Client: A single helical isoleucine, touched by both antibody chains, marks the site on my target, arthropod zinc finger protein 207.

The target sequence is: MGRKKKKASKPWCWYCNREFDDEKILVQHQKAKHFKCHICHKKLYTGPGLSIHCMQVHKETVDKVPNSLPNRSNIEIEIFGMDGIPTEDVREHERQKNGGKSDSDDDEPAAKKKLKYL

My starting antibody Fv is: VH: QVQLPESGPRLVKPSETLSLTCSVSGESIDNYNNYWTWIRQHPGKGLEWIGNINYSGSTYYSPSLKTRLTISIDTSKNQFYLRLNSATAADTAVYYCARNRLTFTRGRRKPTRDDVWGQGTTVTVSS VL: DIVMTQSPLSLPVTPGEPASISCRSSQSPDEFGVVNQIDWYLQKPGQSPQLLIYLISNRASGVPDRFSGSGSGTYFTLKISRVEAEDVGVYYCMQQILRIPTFGQGTKVEIK

Here is the predicted structure of the unmutated complex.
């Protein structure tokens, strides 16, 4: 069976869907674009970290991750690079990279309740 | 009310695998806000973090135990597990499972720590 | 590796008097680019640890207001304004960096 190996997908940002050459670059992107304090410009590592920093240092509430896609602004979700991305969103990202075709290992789309994931 | 009972053999022979189960009740383990954690306490000693796992199977392990340690999760059974290979007498301890999470209240959002601990189970490693 | 050092390790107290426990981190959270997630736990005799203070100074639900926490940088303090008999047990500080917690050695508080 002459099936080619699937090419490893690049690290990508859950908040904005941009892809990067390695995860170190992804982490720096997240700090700069998604986890930067709007008051003092300190770069944090996660959404919860940004929220805690703003509350402790500035007494300010931050309830949405900045510069994020509309459905991906929940500050409670702890994403660090690729770590913590919801499983459904990983599958969706891979599906879109394959031209909207699901991976052959994943041929059973039980998507009768798409919104039930969260 | 959330409960985290630990279960598994209380006596483990040296060189065998220490295996424990944490059964989660009162909430779903399939929740991205939570870290499912193992902690142990040797007789007369303080708390030692072992490792944790999130709903997606991502794990962090204590460096001192990493080479022998596996933590896993089964969302369909609402359980997470500890396996510690090649047990020795030094692994004798009370083992706790815990849920660690950070939540936000509505309105003027404020981060809040909301932790739950199991009762603990004593595991003895001896001949 | 981060080390959390508690002082004192043993604290005999007289009921009605104040008590103070300190905790020092071997590294500043600013060096890691993270926030100070410092929590305090009490383990009463024969019980599981219970959360007292989270994020330096916030009391957990049901914790009496005689407990307070403070600190910044690498130095943190738990205070009990008036010790009661039910406050005996071992107190632990804990620093969490991302997903990795580090506990102090514990401070045993007992009635003298």
């Amino acid at each position: 069976m002459g099936r080619k190996k699937k090419k490893a997908s690049k690290p990508w940002c859950w908040y904005c869907n941009r892809e990067f050459d390695d995860e170190k670059i992804l982490v720096q992107h997240q700090k700069a674009k998604h986890f930067k304090c709007h008051i003092c410009h300190k770069k944090l590592y996660t959404g919860p970290g940004l929220s805690i920093h703003c509350m402790q240092v500035h007494k300010e509430t931050v309830d949405k991750v900045p510069n994020s896609l509309p459905n991906r602004s929940n500050i409670e979700i702890e994403i660090f690079g690729m770590d913590g991305i919801p499983t459904e969103d990983v599958r969706e990202h891979e599906r879109q990279k394959n031209g909207g075709k699901s991976d052959s290992d994943d041929d059973e789309p039980a998507a009768k309740k798409k919104l039930k994931y969260l | 009310q959330v409960q985290l009972p630990e279960s598994g053999p209380r006596l483990v022979k040296p060189s065998e695998t220490l295996s424990l189960t944490c059964s989660v009740s009162g909430e779903s383990i399939d929740n991205y806000n939570n870290y499912w954690t193992w902690i142990r306490q040797h007789p007369g000693k303080g708390l030692e973090w072992i490792g944790n796992i999130n709903y997606s199977g991502s794990t962090y392990y204590s460096p001192s135990l990493k080479t022998r340690l596996t933590i896993s999760i089964d969302t369909s059974k609402n359980q997470f597990y500890l396996r510690l290979n090649s047990a020795t007498a030094a692994d004798t301890a009370v083992y706790y499972c815990a849920r660690n999470r950070l939540t936000f209240t509505r309105g003027r959002r404020k981060p809040t720590r909301d932790d739950v601990w199991g009762q603990g189970t004593t595991v003895t490693v001896s001949s | 590796d981060i080390v959390m050092t508690q002082s004192p390790l043993s604290l005999p107290v007289t009921p009605g008097e104040p008590a103070s426990i300190s905790c020092r981190s071997s590294q500043s959270p600013d060096e890691f680019g993270v926030v100070n997630q410092i929590d305090w736990y009490l383990q009463k005799p024969g019980q599981s640890p219970q959360l007292l203070i989270y994020l330096i100074s916030n009391r957990a639900s049901g914790v009496p207001d005689r407990f307070s926490g403070s600190g910044s940088g690498t130095y943190f303090t738990l205070k009990i304004s008036r010790v009661e008999a039910e406050d005996v047990g071992v107190y632990y500080c804990m620093q969490q960096i991302l997903r990795i917690p580090t506990f102090g050695q514990g401070t045993k508080v007992e009635i003298k």

Consultant: The structures and outcomes here are all computational predictions, and none has been measured experimentally. Binder residues carry HC for heavy chain or LC for light chain, and unprefixed residues are the target's. Numbering runs sequentially along each chain.

Client: Could HC Y60H, in CDR-H2, boost binding?

Consultant: Yes, it is predicted to do so. Histidine keeps the tyrosine's hydrogen bond to Asp83. Elsewhere, HC Phe104 gains packing against Pro48, while HC Arg109 loses a backbone hydrogen bond to Thr61. The smaller ring may let the binder settle differently. This mutant becomes the working design.

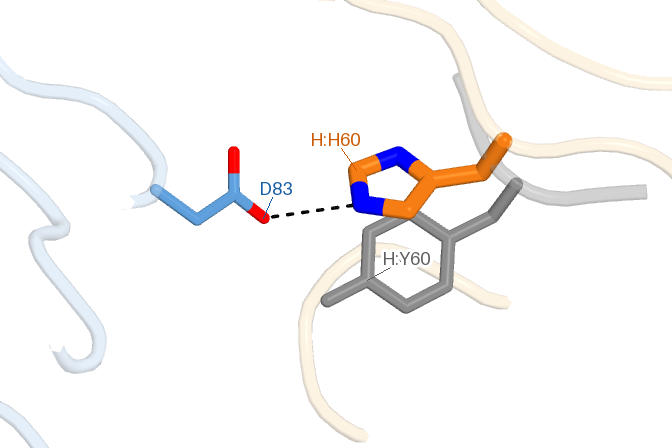
HC Y60H beside Asp83, with the old side chain gray, the new one orange and target residues blue. Only one of the repeated predictions is pictured each time, with dashes for its possible hydrogen bonds; the text counts only contacts that most of the models share.

Client: Do HC Y35E in CDR-H1 and HC F104I in CDR-H3 together tighten or loosen the complex?

Consultant: They loosen the modelled complex. HC Tyr35 only grazes Asp83 and Gly84, whereas glutamate brings a negative charge close to Glu78. Isoleucine preserves the phenylalanine's contacts with Pro48, Ser51 and Glu76. Repulsion is a plausible cause, but the two effects cannot be separated.

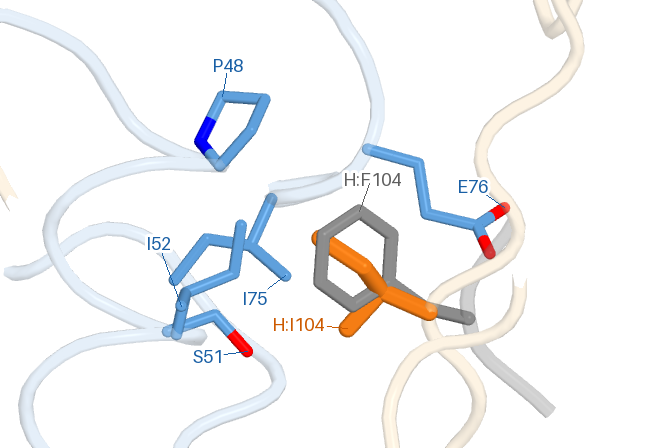
HC F104I among Pro48, Ser51, Ile52, Ile75 and Glu76.

Client: Is the HC Y32M mutant a stronger binder?

Consultant: No, it is predicted to be weaker. Both side chains rest against Ile77 from CDR-H1, so the contacts offer little explanation. A rigid aromatic ring may suit that surface better than a flexible chain.

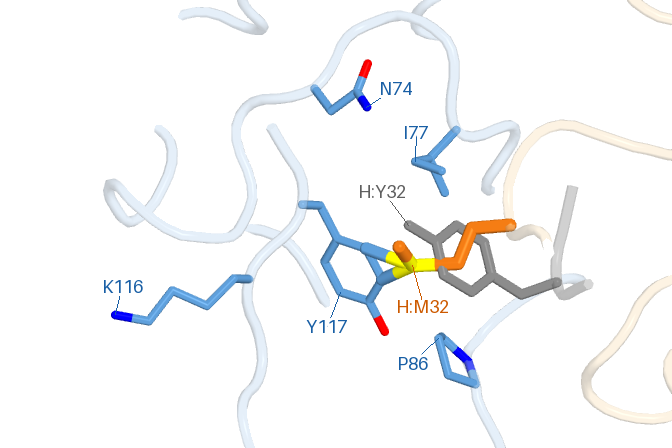
HC Y32M near Asn74, Ile77 and Pro86.

Client: Are LC G33D and LC V34G, together in CDR-L1, expected to enhance or reduce affinity?

Consultant: They are expected to enhance it. LC position 33 stays at the fringe of Leu44 and Tyr45, and glycine gives up the valine's packing on Tyr45. Meanwhile, HC Asn33 gains a hydrogen bond to Glu76. Moving the glycine may relax the loop, though neither replacement can be credited alone. Both join the working design.

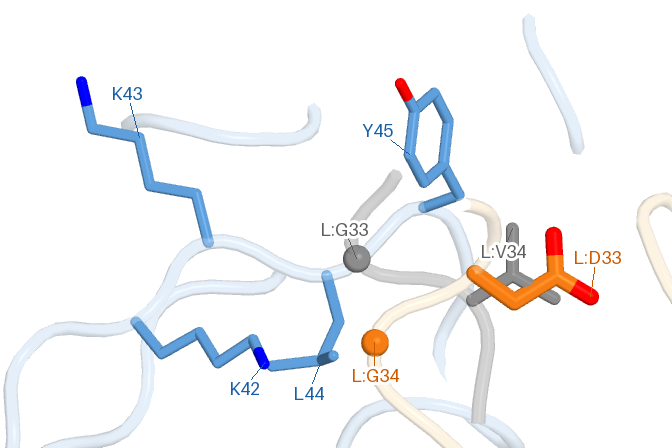
LC G33D and LC V34G beside Lys42, Lys43, Leu44 and Tyr45.

Client: Could HC N33D, in CDR-H1, improve binding?

Consultant: No, it is predicted to reduce binding sharply. Asparagine hydrogen-bonds to Glu76, while aspartate sets one negative charge beside another, probably turning attraction into repulsion. LC Val35 also loses contact with His53.

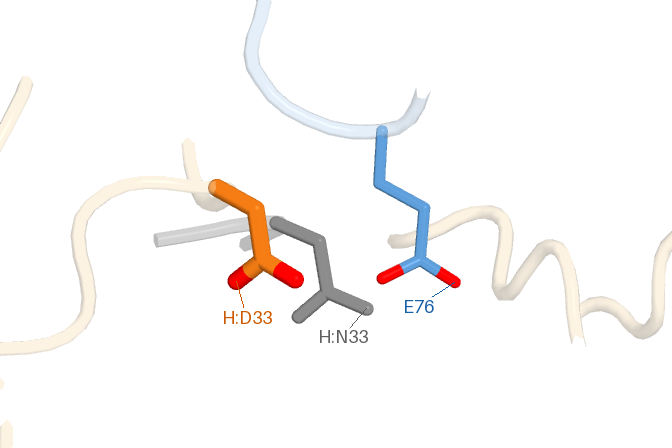
HC N33D next to Glu76.

Client: Does HC K110R, in CDR-H3, tighten or loosen the complex?

Consultant: It loosens it in the model. Lysine and arginine both merely brush Met55, but LC Val35 no longer packs against His53. The local contacts leave the cause unclear.

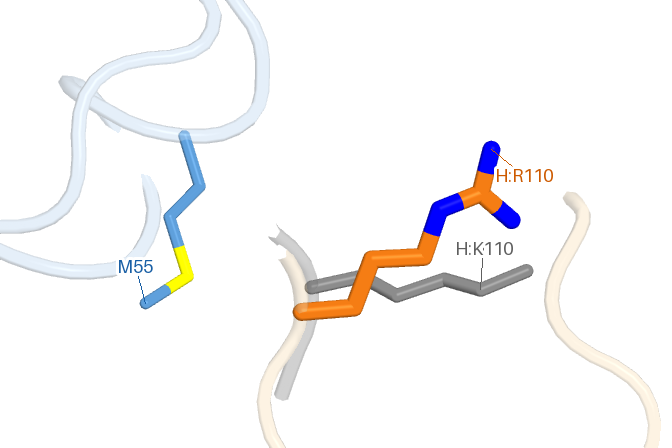
HC K110R next to Met55.

Client: Is the LC L55M mutant a stronger binder?

Consultant: No, the prediction is weaker binding. This CDR-L2 position leans on Ile52 either way. Branched leucine may simply fit that helix surface better than the more mobile methionine.

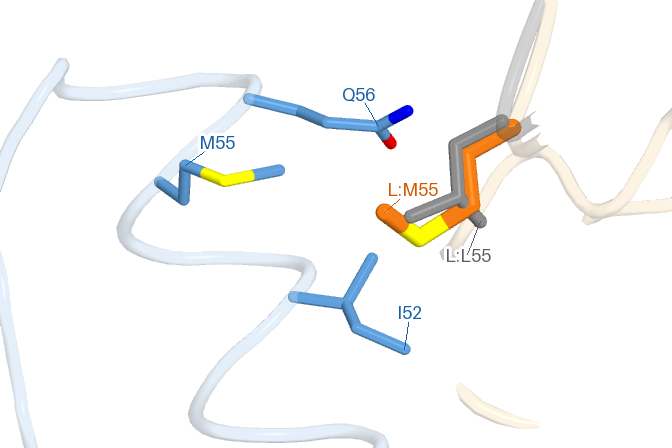
LC L55M near Ile52, Met55 and Gln56.

Client: Is HC S56L, in CDR-H2, expected to raise or lower affinity?

Consultant: It is expected to lower it greatly. Serine nestles against Gly84, while leucine only skims Ile85 and Thr87, and the salt bridge from LC Arg99 to Asp83 disappears. Leucine is probably too bulky to sit so close to the target's backbone.

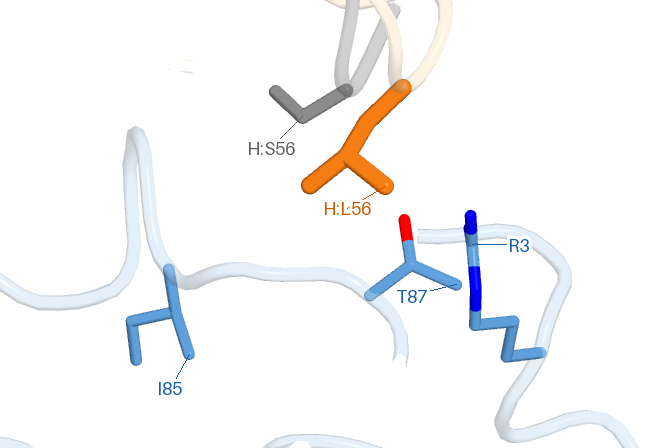
HC S56L near Ile85 and Thr87, with the old binder superimposed on the new pose.

Client: Could HC Y32H in CDR-H1, paired with LC N36H in CDR-L1, boost binding?

Consultant: No, predicted binding falls a long way. HC Tyr32 hydrogen-bonds to Asn74 and packs against Ile77, but histidine makes only glancing contact with Ile77 and the target's C-terminal tail. LC Asn36 has a backbone hydrogen bond to Gln56, whereas its replacement has no lasting contact. LC Val35 also shifts from His53 to Leu44. Either replacement could be responsible.

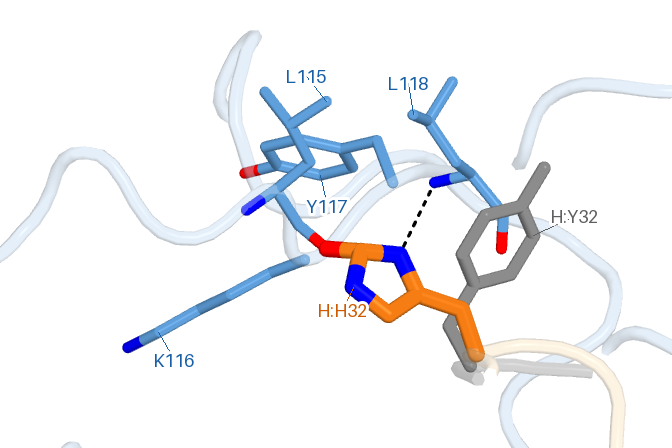
HC Y32H near Lys116, Tyr117 and Leu118, with the old binder superimposed on the new pose.

Client: Does LC R99H, in CDR-L3, tighten or loosen the complex?

Consultant: It loosens the modelled complex considerably. Arginine lies against Glu78 and forms salt bridges with both Glu78 and Asp83. Histidine keeps the packing and hydrogen-bonds to Glu78, but it is shorter and mostly neutral, which probably explains why both bridges go.

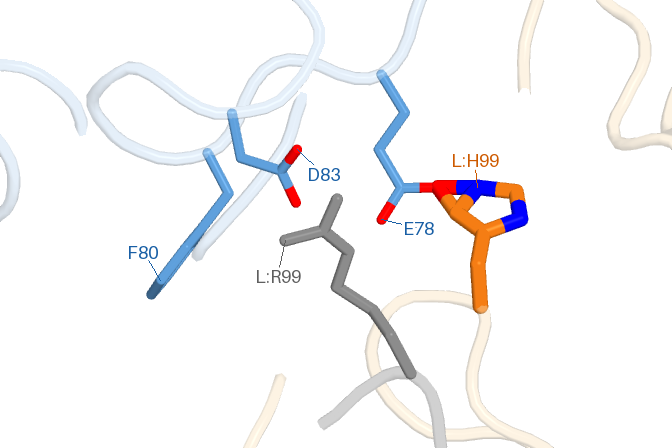
LC R99H among Glu78, Phe80 and Asp83.

Client: Is the HC Y55G mutant a stronger binder?

Consultant: No, it is computed to be weaker. This CDR-H2 tyrosine has only slight contact with Pro86, and glycine has no steady contact at all. That loss seems too small to explain the result, so the ring may also support the loop's shape.

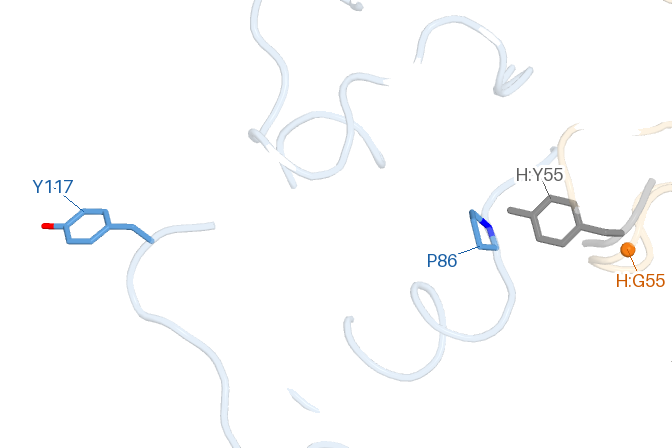
HC Y55G near Pro86 and Tyr117.

Client: Is LC R99V expected to enhance or reduce affinity?

Consultant: It is expected to reduce it steeply. Valine still packs against Glu78 but cannot form either of arginine's salt bridges. Taken with the histidine mutant, this suggests that the position needs a positive charge with reach.

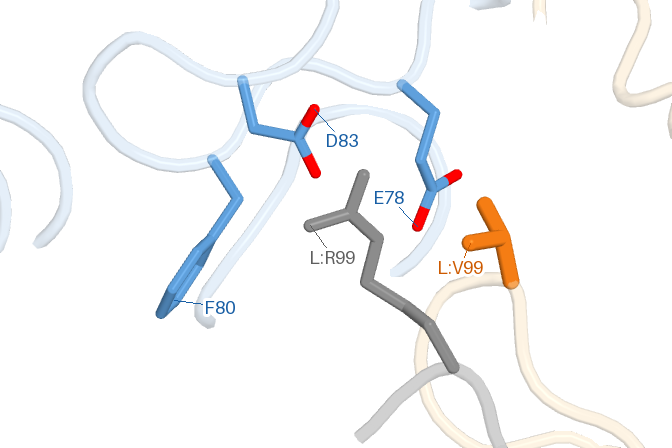
LC R99V among Glu78, Phe80 and Asp83.

Client: Could HC Y35R boost binding?

Consultant: Yes, the model predicts that it does. In the working design, the tyrosine packs against Glu78 and hydrogen-bonds to it, and arginine makes a salt bridge instead. HC Tyr32 also gains a hydrogen bond and packing with Glu76, and LC Leu98 meets Tyr45. Complementary charge is the probable reason, consistent with the poorer mutant that had glutamate here. This replacement enters the working design.

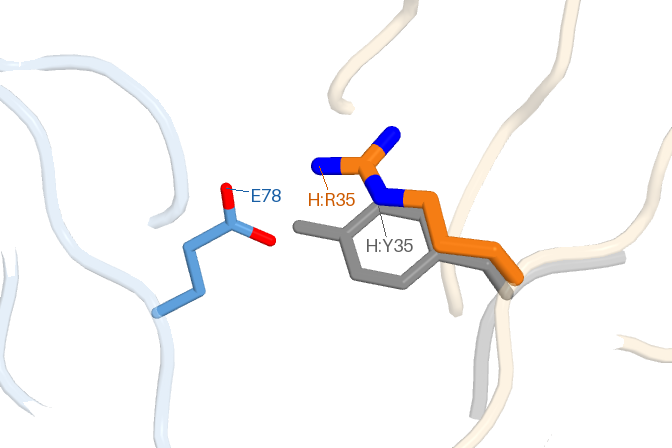
HC Y35R next to Glu78.

Client: Does HC Y55D tighten or loosen the complex?

Consultant: The model shows a much looser complex. Tyrosine lightly touches Ile77, Gly84 and Pro86, while aspartate only brushes Tyr117. HC Tyr32 loses its packing on Asn74 and Glu76, and LC Val35 leaves His53. As with glycine, removing the ring may unsettle its neighbours, and a negative charge near this acidic region could add to the cost.

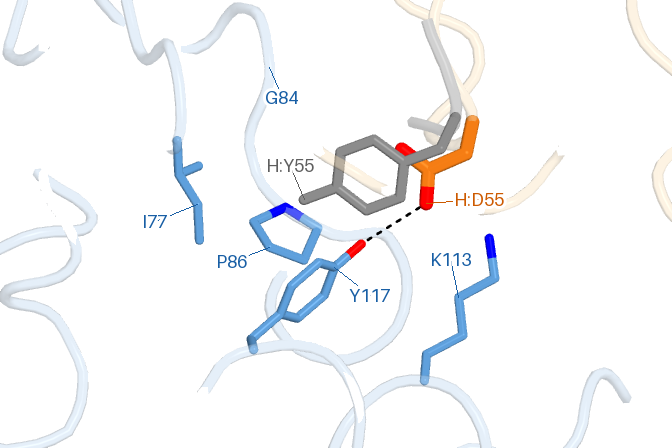
HC Y55D with Ile77, Gly84, Pro86 and Tyr117.

Client: Is the HC S58L mutant a stronger binder?

Consultant: No, it is predicted to be far weaker. This CDR-H2 serine hydrogen-bonds to Asp83. Leucine instead presses against Glu78, Asp83 and Gly84, and LC Asp33 gains packing on Tyr45. The extra contact apparently cannot make up for covering carboxylates with a side chain that offers them no hydrogen bond.

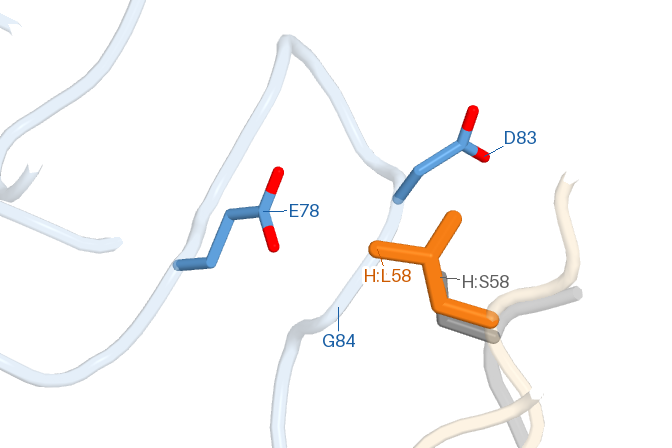
HC S58L among Glu78, Asp83 and Gly84.

Client: Which design is best overall?

Consultant: The one combining HC Y35R, HC Y60H, LC G33D and LC V34G. It is predicted to bind far better than the start, and its interface is modelled with confidence.

Its sequence is: VH: QVQLPESGPRLVKPSETLSLTCSVSGESIDNYNNRWTWIRQHPGKGLEWIGNINYSGSTHYSPSLKTRLTISIDTSKNQFYLRLNSATAADTAVYYCARNRLTFTRGRRKPTRDDVWGQGTTVTVSS VL: DIVMTQSPLSLPVTPGEPASISCRSSQSPDEFDGVNQIDWYLQKPGQSPQLLIYLISNRASGVPDRFSGSGSGTYFTLKISRVEAEDVGVYYCMQQILRIPTFGQGTKVEIK

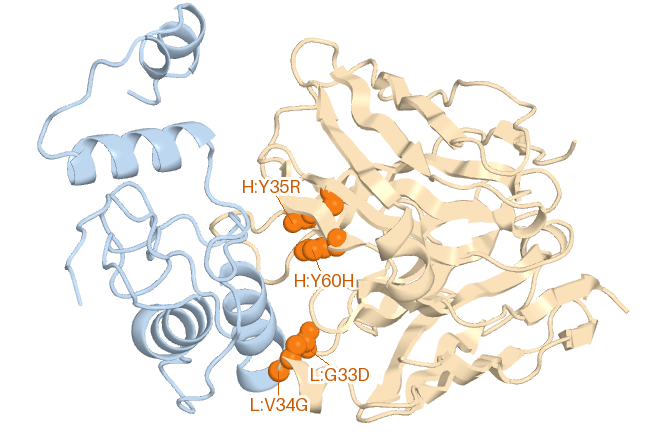
The final complex, with the target pale blue, the binder pale orange and side chains that differ from the start as orange spheres.

Client: What does this target want from a binder?

Consultant: The predictions favor positive charges and hydrogen-bond donors along its acidic loop. HC Arg35 and LC Arg99 pair with Glu78, HC Ser58 bonds to Asp83, and HC Tyr32 bonds to Asn74 and Glu76 while covering Ile77. A small residue at HC position 56 fits against Gly84, and tyrosine is preferred at HC position 55 despite its light contact.

On the helix, they favor hydrophobic packing, with HC Phe104, LC Val35 and LC Leu55 surrounding Ile52. HC Lys110 and HC Pro111 rest on Met55, and LC Asn36 makes a backbone hydrogen bond to Gln56.

They argue against acidic side chains facing Glu76 or Glu78, leucine in place of the serines at HC positions 56 and 58, and giving up the charge of LC Arg99. Even conservative replacements at LC position 55 and HC position 110 are predicted to cost affinity.